Mutational analysis of a nanobody designed against TsaE

The target was the tRNA threonylcarbamoyladenosine biosynthesis protein TsaE from Ferrovum.

Target sequence: MEGAAQWYLADPEATTEWGMALAPCLEAGLVLTFSGDLGAGKTALIRGILRGLGVTGTIRSPTYALLEIYELSRLYCYHFDFYRINNPESLEDSGFRECFRSDSLCFVEWPEKVFAWLPPADLALTLEPVRTGRLLQVRQASIQGMKCLEPLLATSLPR

Starting nanobody, numbered sequentially along the chain: QVQLVESGGGLVQAGGSLRLSCAASGFTFSGNVFGWYRQAPGKQRELVAAIFVSGPTLYADFVEGRFTISRGNAKNTVYLQMNSLSVEDTAVYYCATLRGRRGKHSSLYWGQGTQVTVSS

All structures were modelled, and every effect on binding described here came from a computational assessment of the interface rather than from measurement.

(1) The first trial combined V33I in CDR1 with R102T in CDR3, and the pair was predicted to be severely damaging. In the starting nanobody, V33 rested against target I143, whereas R102 had no consistent partner. The variant could not be placed reliably on the target, so its contacts were unknown. The extra methyl group of isoleucine may have crowded a close-fitting site, but the two mutations were not separated. The starting design was retained.

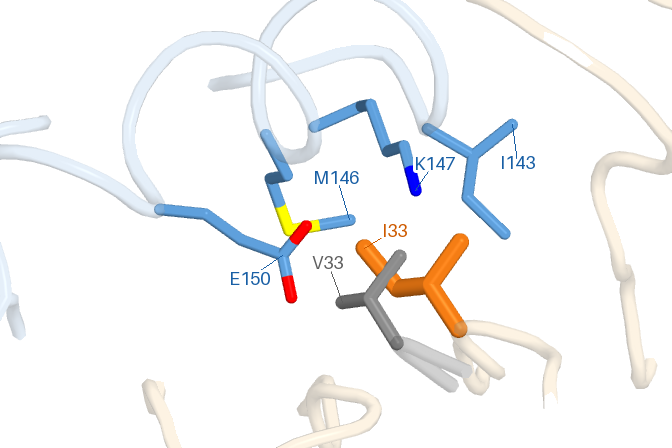
V33I beside target I143, M146, K147 and E150, with the old side chain in gray, the new one in orange and target residues in blue. The close-ups each come from a single predicted structure, whose polar contacts are dashed; the description keeps to bonds found in a majority of the models.

(2) V53A in CDR2 and L98D in CDR3 were together predicted to strengthen binding. Binder L98 had lain against target I143, Q144 and K147. The aspartate stayed in contact with I143 and K147 and formed a salt bridge with the latter, while binder L108 gained packing against target I143. Alanine at position 53 gave up packing on target E150 but kept the backbone hydrogen bond to it. Pairing a carboxylate with the positively charged lysine was a plausible source of the gain, although neither mutation was tested alone. Both were carried forward.

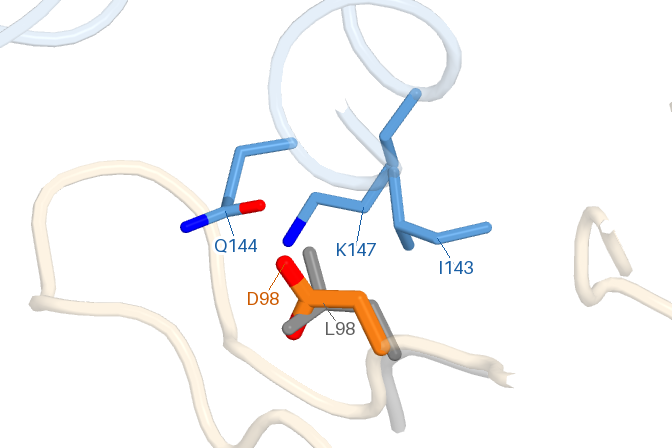
L98D with target I143, Q144 and K147.

(3) With F52I and S54N, both in CDR2, predicted binding was reduced. The ring of binder F52 had spanned target M146, L149, E150 and L153, whereas isoleucine reached only M146 and E150. Binder S54 had hydrogen-bonded to target E150 through both backbone and side chain, but asparagine merely grazed it. The nanobody also shifted, gaining some packing elsewhere while losing hydrogen bonds from its Y37, A53 and T57 to target A141, E150 and G3, respectively. Poorer coverage of the helical surface and the loss of polar contacts may both have contributed. Neither mutation was kept.

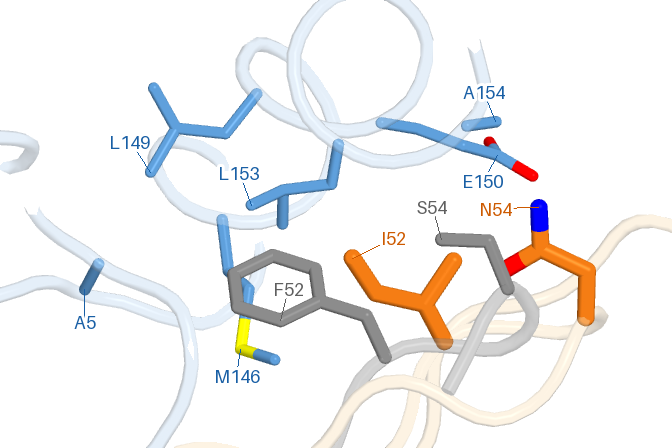
F52I and S54N with target residues including M146, L149, E150 and L153.

(4) The single CDR1 mutation G35F was expected to hurt binding greatly. Binder G35 had made only marginal contact with target I143, and no dependable binding arrangement emerged with phenylalanine in its place. Because glycine has no side chain, it may have left room for the target that an aromatic ring would have filled. Glycine was retained.

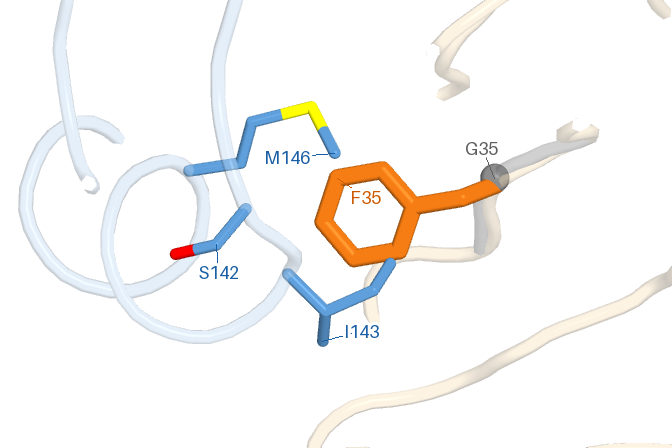
G35F, with the variant laid onto the earlier design's pose, near target S142, I143 and M146.

(5) A variant carrying G35K and the CDR3 mutation K104N underperformed the best design so far by a wide margin in silico. Binder G35 and K104 had only brushed target I143 and E27, respectively, and the variant's position on the target was too uncertain to assign new contacts. A long, charged side chain would probably have been poorly accommodated beside the nonpolar I143, in keeping with trial 4, although a contribution from K104N could not be excluded. Both mutations were discarded.

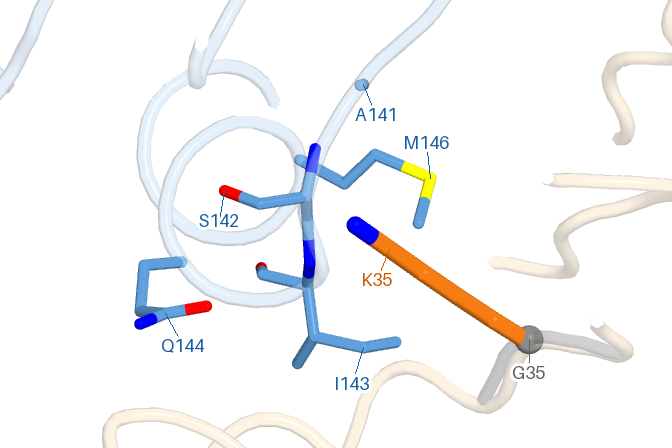
G35K, with the variant superimposed on the earlier design's pose, beside target A141, S142, I143, Q144 and M146.

(6) G103R in CDR3 was predicted to be advantageous. The glycine had lightly touched target E27, yet the arginine made no persistent contact with the target. Elsewhere, binder F52 gained packing against target A5. These contacts did not readily explain the result; an indirect effect of replacing a flexible glycine in the loop was one possibility. G103R joined V53A and L98D in the best design so far.

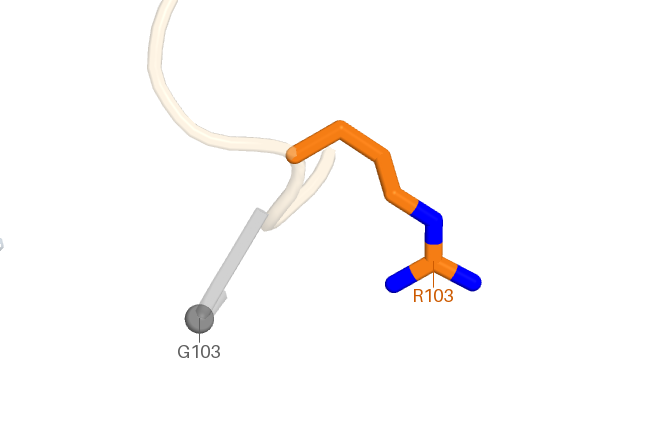
G103R, with the old binder laid onto the new pose and no target residue close enough to be drawn.

(7) The CDR3 mutations H105V and L108M were jointly predicted to weaken binding substantially. Binder H105 had both packed against and hydrogen-bonded to target Q144. Valine, whose side chain cannot form hydrogen bonds, scarcely reached that residue. Methionine at position 108 preserved the leucine's contacts with target I143 and Q144, while binder F52 lost its contact with target A5. The lost interaction of histidine with the glutamine amide offered the simplest explanation, but the more flexible methionine may also have carried a cost. The pair was not adopted.

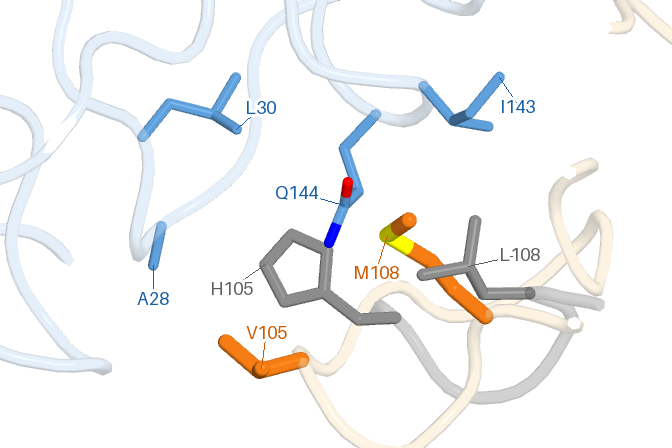
H105V and L108M with target A28, L30, I143 and Q144.

(8) F52L left predicted binding essentially unchanged. Like isoleucine in trial 3, leucine contacted target M146 and E150, giving up the phenylalanine's reach to L149 and L153, and here also to A5. The nanobody shifted, so that its V33 exchanged target M146 for K147 and its L58 gained target M1 and M146, while hydrogen bonds to target Q140 and A141 were lost. The new packing may have offset these losses. An aromatic ring thus appeared dispensable at position 52, suggesting that the decline in trial 3 involved S54N or the different branching of isoleucine. F52 remained in place.

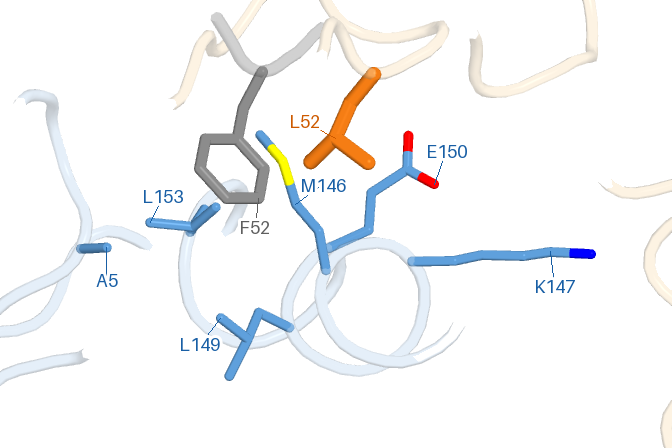
F52L among target A5, M146, K147, L149, E150 and L153.

(9) The CDR2 mutation P56I was expected to hurt binding. Proline had rested on target A5 and L153, whereas isoleucine contacted L153 and A154 in a displaced pose. Binder F52 lost target A5 and L149, binder V33 moved from target M146 to I143 and K147, and binder Q44 met target F115. Since proline restricts the backbone, it may have held CDR2 in a shape that suited the target, a role that another hydrophobic residue would not necessarily fill. Proline was kept.

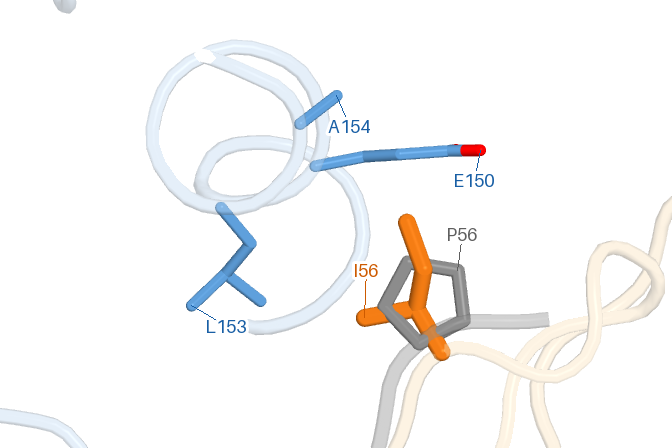
P56I, with the old binder laid onto the new pose, beside target E150, L153 and A154.

(10) Predicted binding was sharply reduced by L58V in CDR2. Leucine had packed against target V138, and valine touched both V138 and Q140 on the same strand. However, the hydrogen bonds from binder Y37 to the backbone of target A141 and from the backbone of binder L47 to target Q140 disappeared, as did packing between binder A96 and target I143. The shorter, β-branched side chain may have seated the nanobody less well against the strand. The mutation was dropped.

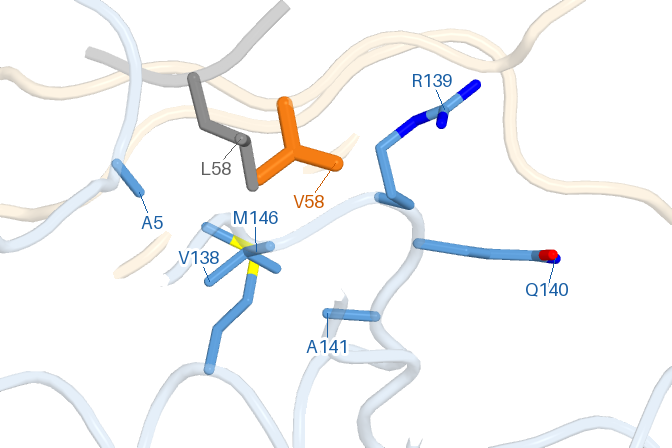
L58V with target A5, V138, R139, Q140, A141 and M146.

(11) At the same position, L58W greatly outperformed the best design so far in silico. Where leucine had packed only against target V138, tryptophan covered V138, Q140 and M146 and hydrogen-bonded to the V138 backbone. Binder V33 also gained target I143 and K147, and binder L47 gained target A141, although binder A50 lost target M146. The indole probably suited this site because its broad face could bridge strand and helix while its NH served as a hydrogen-bond donor. The Y37 and L47 hydrogen bonds lost in trial 10 were lost here too, so they were evidently not essential in the models. L58W was carried forward.

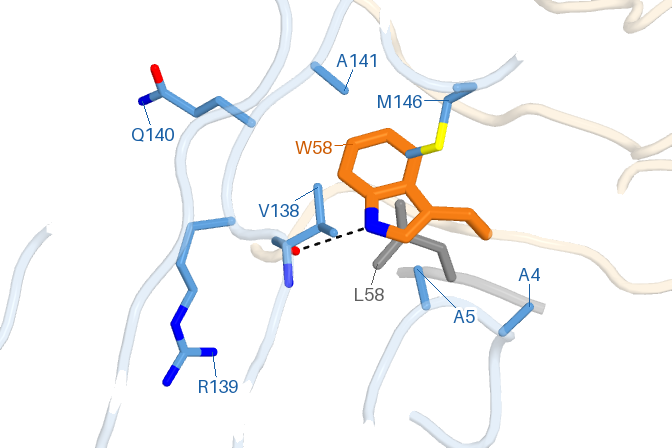
L58W with target residues including V138, R139, Q140, A141 and M146.

(12) A96F, at the base of CDR3, was predicted to be highly damaging. Alanine had only skimmed target I143, whereas phenylalanine packed against both I143 and M146. The pose changed, however: binder Y37 lost its hydrogen bond to the backbone of target I143, and binder V33 lost contact with that residue. Despite new packing by binder L47 and A50, the ring seemed to have pushed the target out of a more favorable position. Alanine was retained.

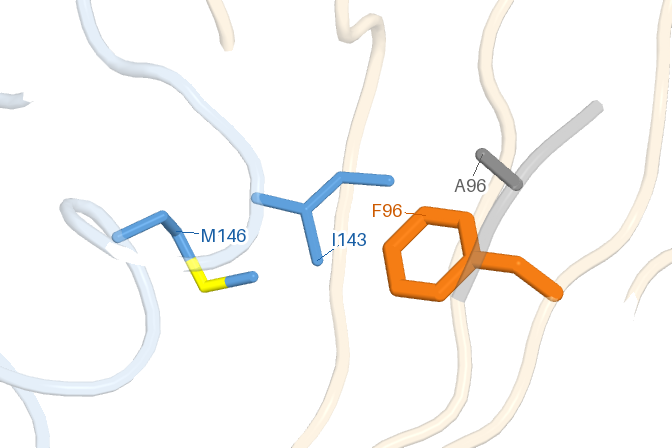
A96F beside target I143 and M146.

(13) G35A was predicted to weaken binding markedly. The added methyl group turned a marginal contact with target I143 into direct packing, while the backbone of binder S106 lost its hydrogen bond to target Q144. These changes were modest for so large an effect. Together with trials 4 and 5, the result suggested that position 35 had no room for a side chain, or required the backbone freedom of glycine. The mutation was rejected.

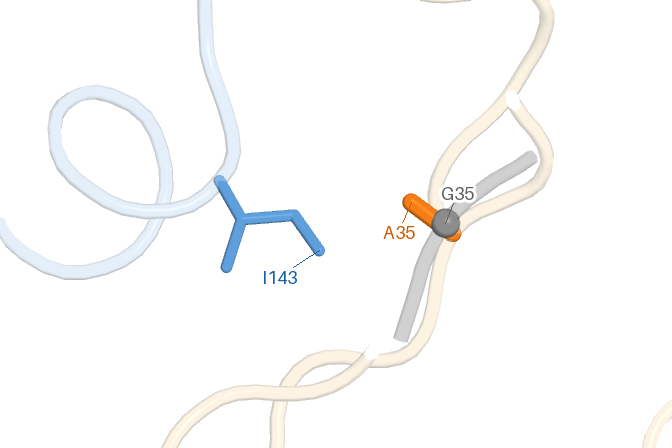
G35A next to target I143.

(14) R101L and S106T in CDR3 were predicted to be tolerated, with no clear gain or loss. Binder R101 had been at the edge of contact with target K147, and leucine found no regular partner. Threonine at position 106 stayed just within reach of target Q144 but lacked the serine's backbone hydrogen bond to it. That bond therefore seemed to matter little, making its loss an unlikely explanation for trial 13. Neither mutation was carried forward.

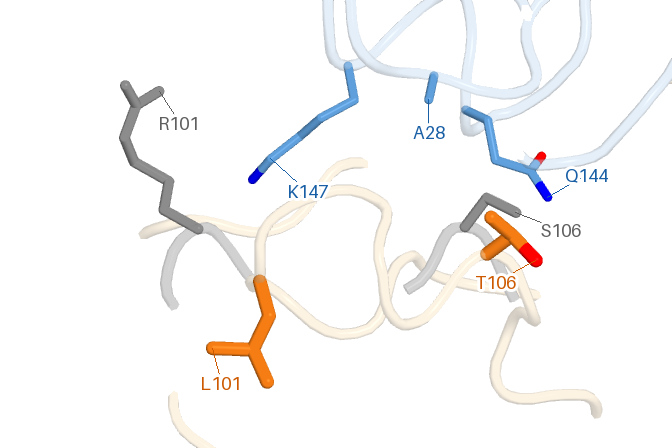
R101L and S106T with target A28, Q144 and K147.

(15) After R103H, predicted binding was about the same. In the best design so far, binder R103 only grazed target K147, and histidine made a similarly faint contact with target E27. The benefit in trial 6 may therefore have come from replacing glycine rather than from any specific interaction of arginine. R103 was kept.

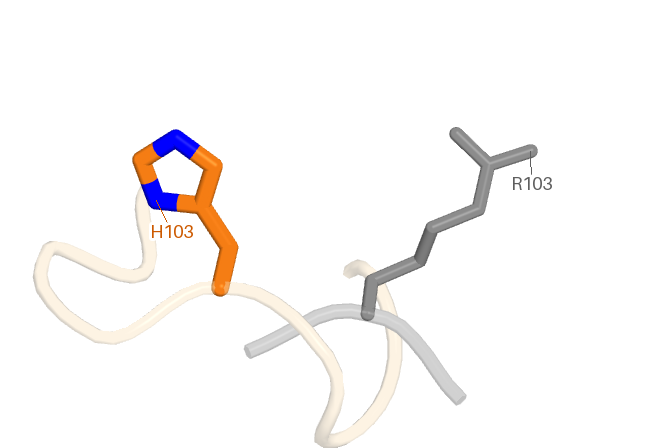
R103H, with the old binder superimposed on the new pose and no target residue near enough to be shown.

The best design overall was that of trial 11, which carried V53A, L58W, L98D and G103R. Its interface was modelled with confidence, and its predicted binding was far stronger than that of the starting nanobody.

Final sequence: QVQLVESGGGLVQAGGSLRLSCAASGFTFSGNVFGWYRQAPGKQRELVAAIFASGPTWYADFVEGRFTISRGNAKNTVYLQMNSLSVEDTAVYYCATDRGRRRKHSSLYWGQGTQVTVSS

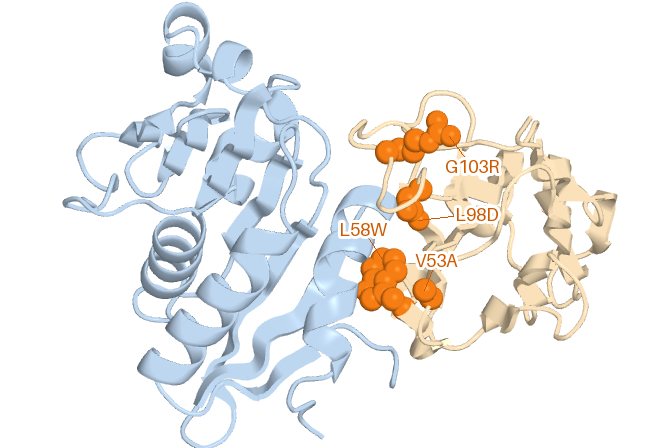
The whole final complex, with the target in pale blue, the binder in pale orange and the side chains that differ from the start as orange spheres.

Overall, the predictions favored a binder that engaged both the target strand from V138 to A141 and the helical surface from I143 to L153. Along the strand, the clearest preference was for tryptophan at binder position 58, which combined broad packing with a hydrogen bond to the target backbone. Binder D61 formed a salt bridge with target R139, and binder Y37 hydrogen-bonded to the backbone of target I143, although neither was varied. On the helical surface, the favored design placed an acidic residue at position 98 against target K147 and offered target E150 hydrogen bonds from A53 and S54. Phenylalanine or leucine served at binder position 52, and proline was preferred to isoleucine at 56.

Around target I143, the predictions favored nonpolar packing from binder V33 and L108, with G35 and A96 left small. They also supported keeping binder H105 near target Q144, though the evidence for positions 33, 53, 54, 98, 105 and 108 came from paired mutations. Binder positions 101 and 106 appeared more permissive, and 103 accepted arginine or histidine. The changes most clearly disfavored were shortening position 58 to valine and adding bulk at 35 or 96, even where that bulk created new contacts.